# Substitutions in an antibody against a YlxR family protein

A lysine projects from a helix of this target, a YlxR family protein from unclassified Chloroflexota, and offers its positive charge to an approaching binder. The binder here was an antibody Fv, a pair of heavy-chain and light-chain variable domains.

Target sequence: MKRTVRSSEAKRSAPSGTKSRGALPPARRAGGSSGGQAARTLPQRTCVACRTTRPKRELVRVVRSPLGELSVDLRGKAPGRGAYLDPDAGCLERGLAEGALSRALEIPIDEGAAAKLRTELAAAAKERRTNA

Starting design: VH: QVQLVQSGAEVKKPGASVKVSCKASGYTFTNVFIHWVRQAPGQGLEWMGYIAFNRKTTKYNEKFKGKATMTSDTSASTAYMELSSLRSDDTAVYYCARPDRLTPFFAYWGQGTTVTVSS VL: DIVMTQSPSTLSASVGDRVTITCKASQSKISLVAWYQQKPGKAPKLLISDADTSNSGVPSRFSGSGSGTEFTLTISSLQPDDFATYFCQQSLITPSTFGQGTKLEIK

Predicted complex (target, then binder):
């Protein structure tokens, strides 16, 4: 589950004026380098089931809508209370079996809702494999 | 490459117990589920349940509650299934199986462990 | 429990034939169906996931389709290596359940 090997950090050689203007212009993270902690621009989220913290784009948001409908939110913008899952099918099953997903979304999850989430997570995981 | 290697065949008398092992090898990630599937002679496949390695979370098919106990040793990358109070109708091949990371479908299977219960 | 009923139980066909195996669920709106091939003395092998998606390395002559209640596995041009027993499986409703199997015999 490593980040794609980042392209080598080619320093632009032309402008010697790479000076920052006082903002936090962190250096981009270069292959395995972690010295630029302030350079991380990707928001992090934690899977409610396995508790692994990853960039948000690598997780899938599950949402309880204002009307109480549960769904997988592929774009992350659906209104309602959200929780994040690793797209691993095991994480959904663990989150269901241990009650972690129900607690995070503050709603009981019956078998019909669980079945809907299983279908939607499988579709989301498939789409990520195709687009990666 | 991912492999699941199971312990060898067992012959037991009624009333005994047996513990089947399933060692995973290849790459490892912390969120691994091992499923167990039974196949009686000449019969189809029955899902028995699963165990998640690192949290030891289990889910049993109700049919096998009280018969099967699933455990794991995370440091050894090994899952176990113990069958208690064996009867002749527990005679079967027992498979461990694992989904691919992104799907619930069993992409990886152990070779099977034949358990024979005879009086 | 969801019962998955396969038909036929045994199918005899010749090399080159197009064959279809059907799996019917006891409840509507079933999904997350997979197909497995099993040869004598061997573990099952995943062929089709999620009704219609071929697993890596599976020959293109194998395809799956269906939704809701009925699912099919099709072998478009039967080869000698396809002699085996085939199982469907639903993983939508716990407990996951398999069909009883279809034995494909090559004439």
């Amino acid at each position: 589950m490593k980040r794609t090997v980042r392209s080598s950090e080619a320093k632009r050689s032309a402008p010697s004026g790479t000076k920052s203007r006082g903002a936090l212009p962190p250096a981009r993270r270069a292959g395995g380098s972690s010295g630029g902690q302030a350079a991380r621009t990707l928001p992090q989220r934690t899977c409610v089931a396995c508790r692994t913290t990853r960039p948000k784009r690598e997780l899938v948001r599950v949402v309880r809508s204002p009307l109480g409908e549960l769904s997988v939110d592929l774009r992350g913008k659906a209104p309602g209370r959200g929780a994040y899952l690793d797209p691993d099918a095991g994480c959904l099953e663990r989150g269901l079996a241990e009650g972690a997903l129900s607690r995070a979304l503050e709603i009981p999850i019956d078998e019909g809702a669980a079945a809907k989430l299983r279908t939607e997570l499988a579709a989301a995981a498939k789409e990520r494999r195709t687009n990666a | 490459q991912v492999q699941l290697v199971q312990s060898g065949a067992e012959v037991k008398k009624p009333g005994a117990s047996v513990k089947v092992s399933c060692k995973a090898s290849g790459y490892t990630f912390t969120n691994v589920f091992i499923h167990w599937v039974r196949q009686a002679p000449g019969q189809g496949l029955e899902w028995m349940g699963y165990i998640a390695f690192n949290r030891k979370t289990t889910k049993y098919n109700e049919k096998f509650k009280g018969k099967a106990t699933m455990t794991s040793d995370t440091s050894a990358s090994t899952a176990y299934m113990e069958l208690s109070s064996l009867r002749s109708d527990d005679t079967a091949v027992y498979y461990c199986a694992r989904p691919d990371r992104l799907t619930p479908f069993f992409a990886y299977w152990g070779q099977g462990t034949t358990v024979t219960v005879s009086s | 429990d969801i019962v998955m009923t396969q038909s036929p139980s045994t199918l005899s066909a010749s090399v080159g034939d197009r064959v279809t195996i059907t799996c019917k669920a006891s409840q509507s709106k079933i999904s997350l169906v997979a197909w497995y091939q099993q040869k004598p003395g061997k573990a099952p092998k995943l062929l089709i996931s999620d009704a219609d998606t071929s697993n890596s390395g599976v020959p293109s002559r194998f395809s799956g389709s269906g939704s809701g209640t009925e699912f099919t596995l099709t072998i478009s041009s039967l080869q000698p290596d396809d002699f085996a027993t085939y199982f469907c499986q639903q993983s939508l409703i716990t407990p996951s359940t398999f069909g009883q199997g279809t034995k494909l015999e090559i004439k």

Nothing was measured in a lab: all structures and outcomes were computed predictions. Numbering runs sequentially along each chain, not by an antibody scheme.

At the start, the light chain faced that lysine, target K126, along with E111, A115, R118 and T119. The heavy chain mainly covered target D86 to E98. Each round made one substitution in the best design so far, and only improvements were carried forward.

## Round 1: heavy-chain T57→K

Heavy-chain T57, in CDR-H2, rested against target E98 and hydrogen-bonded to it. After T57→K, predicted affinity fell far below that of the starting design. The variant could not be placed reliably on the target. Lysine complements glutamate in charge, but was probably too long to replace threonine's close hydrogen bond.

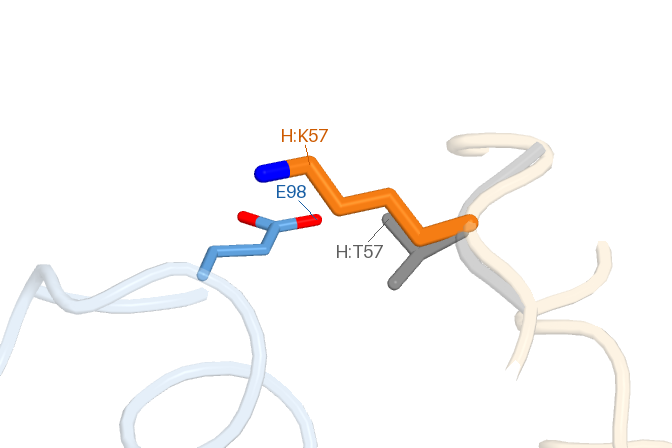
Heavy-chain T57→K laid onto the earlier pose, with the old side chain gray, the new one orange and target E98 blue. Throughout, dashed lines are the polar contacts of just the one model drawn; the discussion ignores those that don't recur across predictions.

## Round 2: light-chain L92→Y

Light-chain L92, in CDR-L3, touched target A115 and made a backbone hydrogen bond to R118. With L92→Y, binding was expected to be better, and the substitution was kept. Tyrosine made the same contacts, so they do not explain the gain, though its ring may have covered the small alanine more fully.

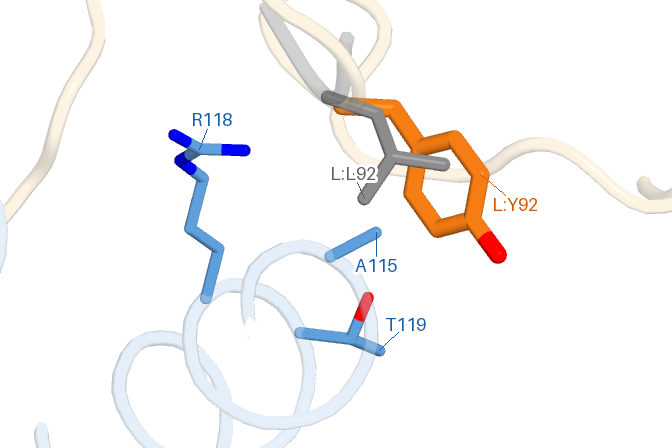
Light-chain L92→Y beside target A115, R118 and T119.

## Round 3: light-chain L32→F

In CDR-L1, light-chain L32 lay against target R118 and T119. The L32→F variant showed greatly reduced predicted binding and no dependable pose. Phenylalanine is also hydrophobic, which suggests that the trouble was its larger, rigid shape.

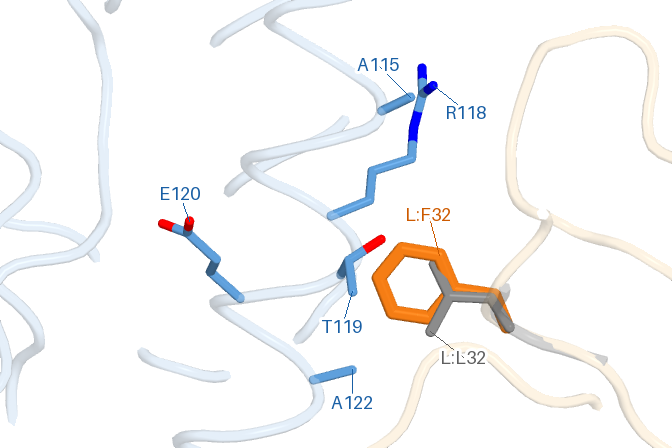
Light-chain L32→F overlaid on the earlier pose near target R118 and T119.

## Round 4: heavy-chain V32→P

Heavy-chain V32, in CDR-H1, had no consistent contact with the target. After V32→P, computed affinity roughly matched the best design so far, so valine stayed. Proline made no lasting contact either, and the loop apparently tolerated its constrained backbone.

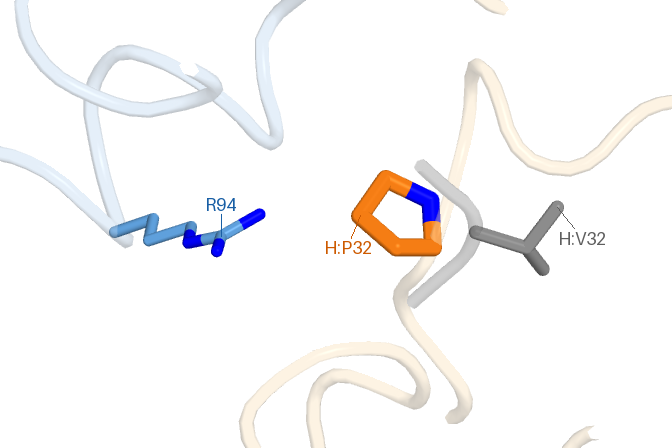
Heavy-chain V32→P with target R94.

## Round 5: heavy-chain T103→Y

Heavy-chain T103, in CDR-H3, only grazed target A89. With T103→Y, binding was expected to be far poorer. No clear bound arrangement emerged. A lightly contacting residue need not have spare room around it, and tyrosine may have crowded the interface.

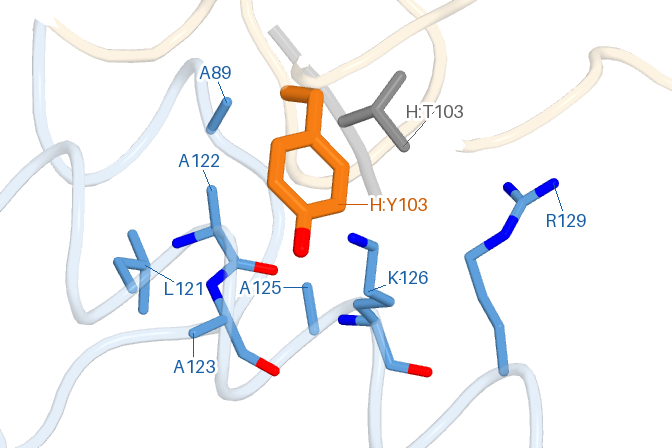
Heavy-chain T103→Y overlaid on the earlier pose near target A89, A122 and A125.

## Round 6: heavy-chain N31→H

In CDR-H1, heavy-chain N31 brushed target C50, D88 and R94. The N31→H variant showed essentially unchanged predicted binding and was not kept. Histidine settled against target C50, a contact that seemingly brought little net benefit.

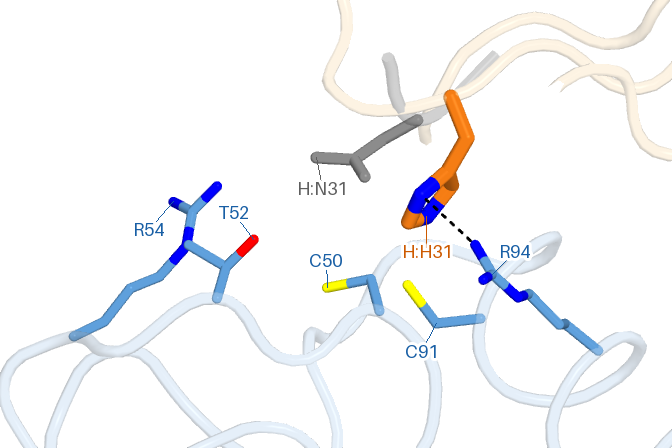
Heavy-chain N31→H beside target C50, C91 and R94.

## Round 7: heavy-chain L102→D

Heavy-chain L102, in CDR-H3, nestled against target P87 and R129. After L102→D, modelled affinity dropped sharply, and the pose became uncertain. Aspartate might have paired with the arginine, but it likely sacrificed nonpolar packing and brought negative charge near target D86 and D88.

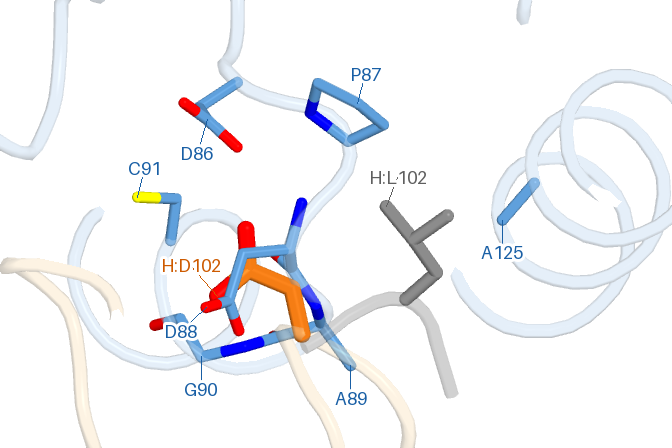
Heavy-chain L102→D overlaid on the earlier pose near target D86, P87 and D88.

## Round 8: heavy-chain F33→H

Heavy-chain F33, in CDR-H1, lay over target G90 and R94. With F33→H, binding was predicted to be much weaker, with no reliable placement. Glycine leaves a helix surface open for a flat ring to cover, and the smaller, more polar histidine probably covered it poorly.

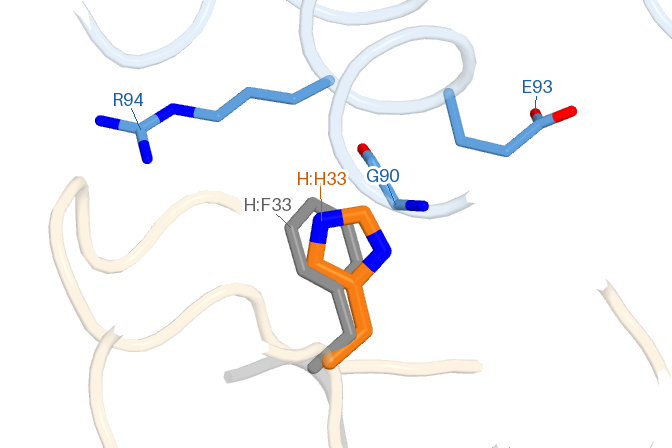
Heavy-chain F33→H overlaid on the earlier pose near target G90, E93 and R94.

## Round 9: light-chain D50→W

In the best design so far, light-chain D50 of CDR-L2 pressed against target K126 and formed a salt bridge with it. The D50→W variant showed a large reduction in computed binding. Tryptophan touched target K126 and R129, and heavy-chain R101 picked up contact with target D88. The added packing apparently could not repay the lost charge pair.

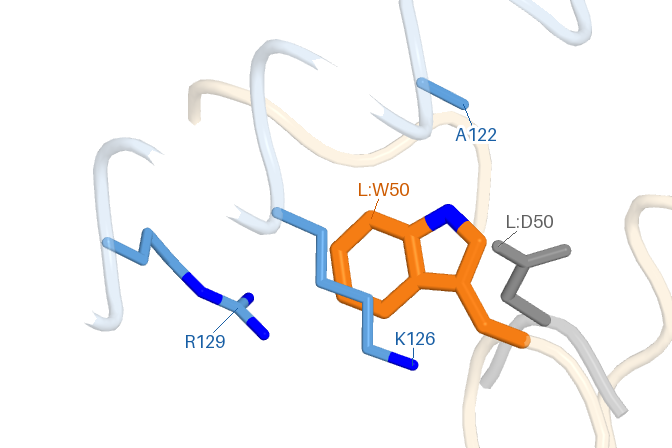
Light-chain D50→W beside target A122, K126 and R129.

## Round 10: heavy-chain F33→R

Heavy-chain F33, still covering target G90 and R94, was next changed to arginine. After F33→R, predicted affinity fell steeply, and no convincing complex formed. Repulsion from target R94 may have contributed, but losing the nonpolar ring would explain both this result and histidine's.

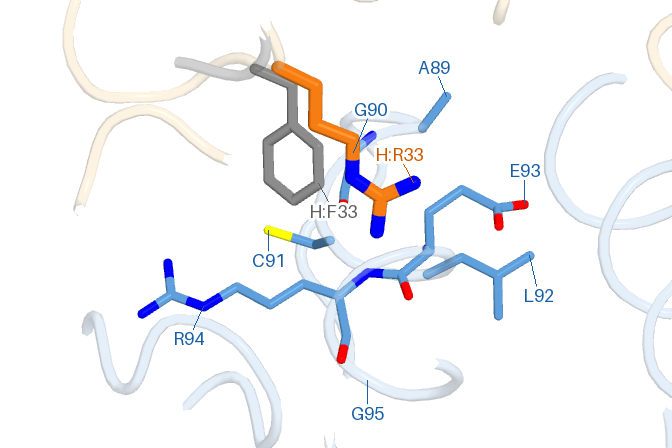
Heavy-chain F33→R overlaid on the earlier pose near target G90, E93 and R94.

## Round 11: light-chain T94→I

Light-chain T94, in CDR-L3, hydrogen-bonded to target R118. With T94→I, binding was expected to be better, and the substitution joined light-chain Y92 in the best design so far.

Isoleucine traded that bond for packing against target R118, while its backbone hydrogen-bonded to E111. The binder also shifted, and heavy-chain Y50 gained a hydrogen bond to target E93. Arginine's carbon stem can suit a nonpolar neighbor, although the repositioning may have mattered as much.

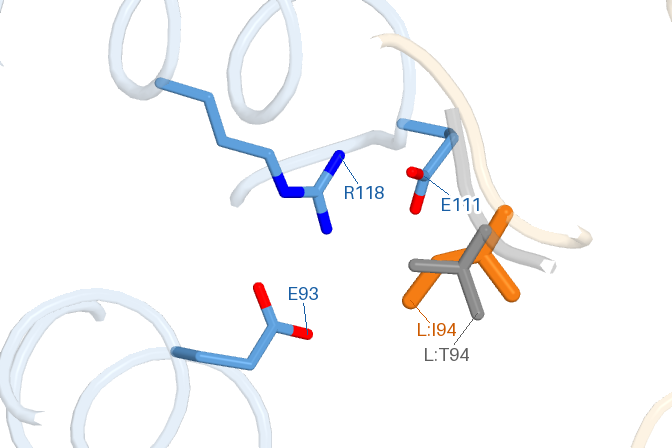
Light-chain T94→I with target E93, E111 and R118.

## Round 12: light-chain L32→H

Histidine next replaced light-chain L32, the leucine against target R118 and T119. The L32→H variant showed far weaker predicted binding, without a settled pose. As with phenylalanine, a flat ring seemed a poor match for a space that suited branched leucine.

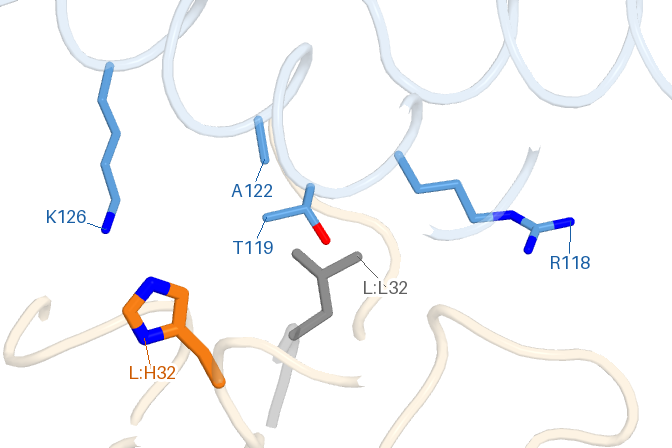
Light-chain L32→H overlaid on the earlier pose near target R118, T119 and A122.

## Round 13: light-chain D50→W

Light-chain D50, still salt-bridged to target K126, was changed to tryptophan again, now alongside light-chain I94. After D50→W, computed affinity again suffered a large loss. This time no trustworthy pose emerged. The repeat supported the idea that the lysine favors an acidic partner here.

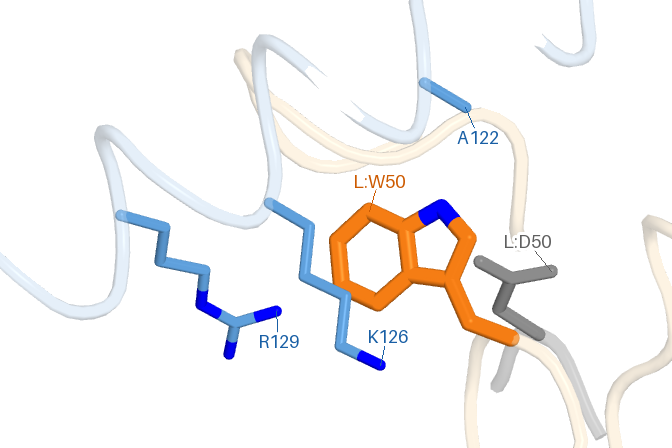
Light-chain D50→W with target A122, K126 and R129.

## Round 14: heavy-chain L102→P

At this stage, heavy-chain L102 leaned on target R129. With L102→P, binding was expected to be far poorer, and the binder's position was unresolved. Proline may have distorted CDR-H3, but like aspartate it also lacks leucine's nonpolar reach, a plausible common cause.

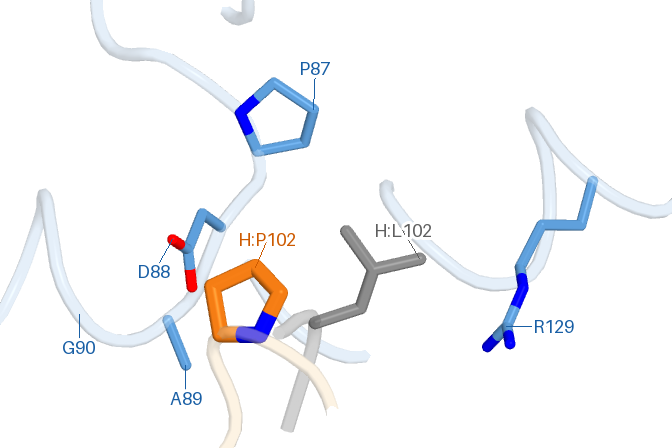
Heavy-chain L102→P overlaid on the earlier pose near target P87, D88 and R129.

## Round 15: light-chain L32→Y

Light-chain L32 still sat against target R118 and T119. The L32→Y variant showed severely reduced modelled binding and no well-defined complex. Phenylalanine, histidine and tyrosine differ in polarity yet fared alike, pointing to shape as the likely constraint.

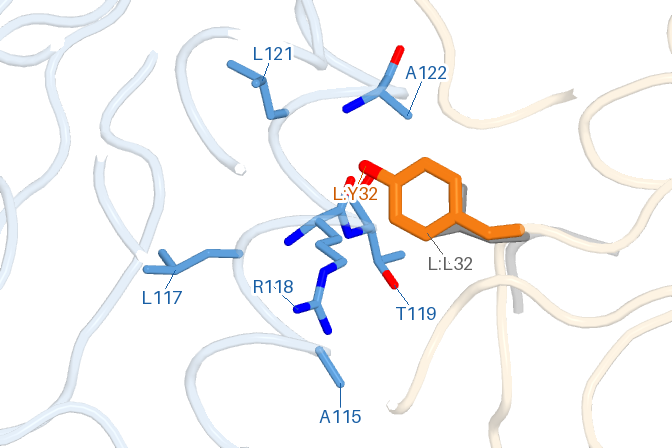
Light-chain L32→Y overlaid on the earlier pose near target R118, T119 and A122.

## Round 16: light-chain D52→Q

Light-chain D52, in CDR-L2, also formed a salt bridge with target K126. After D52→Q, predicted affinity fell far below the best design so far. Glutamine scarcely reached the lysine, and the pose moved. A neutral amide can hydrogen-bond, but apparently could not stand in for the negative charge.

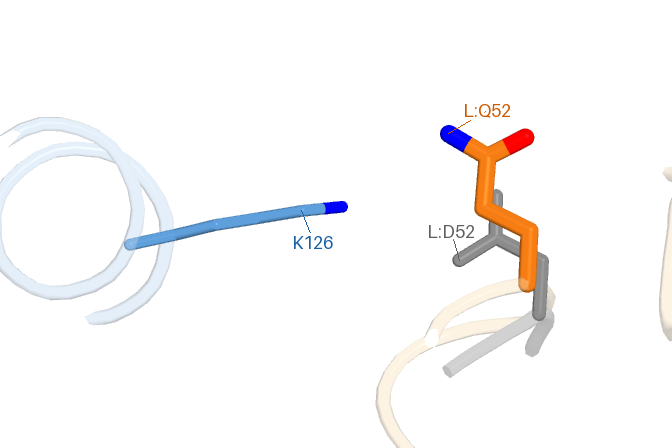
Light-chain D52→Q beside target K126.

## Round 17: light-chain I93→K

Light-chain I93, in CDR-L3, rested on target E111 and A115. With I93→K, binding was expected to be better, and the substitution was kept. Lysine preserved those contacts, while the pose shifted and heavy-chain L102 came against target D88. Positive charge near target E111 may have helped, although no salt bridge appeared.

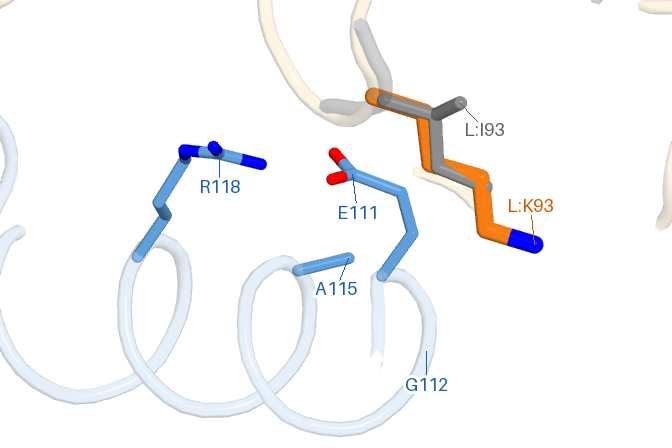
Light-chain I93→K beside target E111, G112, A115 and R118.

## Light-chain L92→Y, I93→K and T94→I together

The best design overall carried these three neighboring CDR-L3 substitutions and an unchanged heavy chain. Its predicted binding was far better than the starting design's, and its interface was modelled with confidence.

Final design: VH: QVQLVQSGAEVKKPGASVKVSCKASGYTFTNVFIHWVRQAPGQGLEWMGYIAFNRKTTKYNEKFKGKATMTSDTSASTAYMELSSLRSDDTAVYYCARPDRLTPFFAYWGQGTTVTVSS VL: DIVMTQSPSTLSASVGDRVTITCKASQSKISLVAWYQQKPGKAPKLLISDADTSNSGVPSRFSGSGSGTEFTLTISSLQPDDFATYFCQQSYKIPSTFGQGTKLEIK

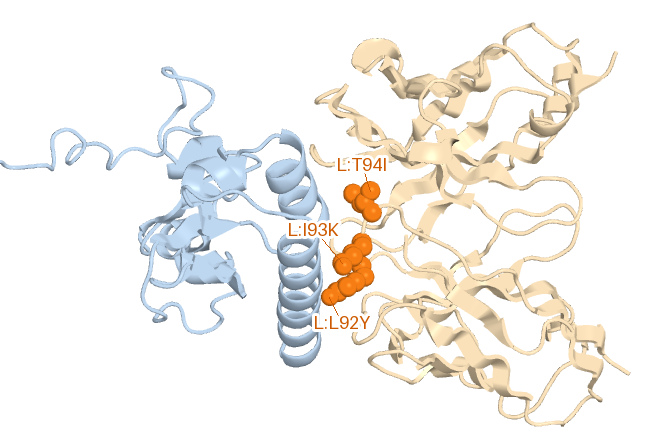
The final complex, with the target pale blue, the binder pale orange and side chains that differ from the start as orange spheres.

## What this target wants from a binder

On the light chain, the predictions favored aspartates at 50 and 52 facing target K126, and leucine at 32 against target R118 and T119. In CDR-L3, they preferred tyrosine at 92 over target A115, lysine at 93 near target E111, and nonpolar isoleucine at 94 against target R118.

On the heavy chain, they favored a nonpolar ring at 33 over target G90 and R94, a short hydrogen-bonding side chain at 57 for target E98, and leucine at 102 against target D88 and R129. Heavy-chain 31 and 32 each tolerated the one substitution tried, without gain.

The predictions argued against rings at light-chain 32, removing either acid facing target K126, and polar replacements at heavy-chain 33. They also disfavored lysine at heavy-chain 57, aspartate or proline at 102, and bulky tyrosine at 103. Extra bulk or a seemingly complementary charge appeared to be a poor trade for a side chain that already fitted.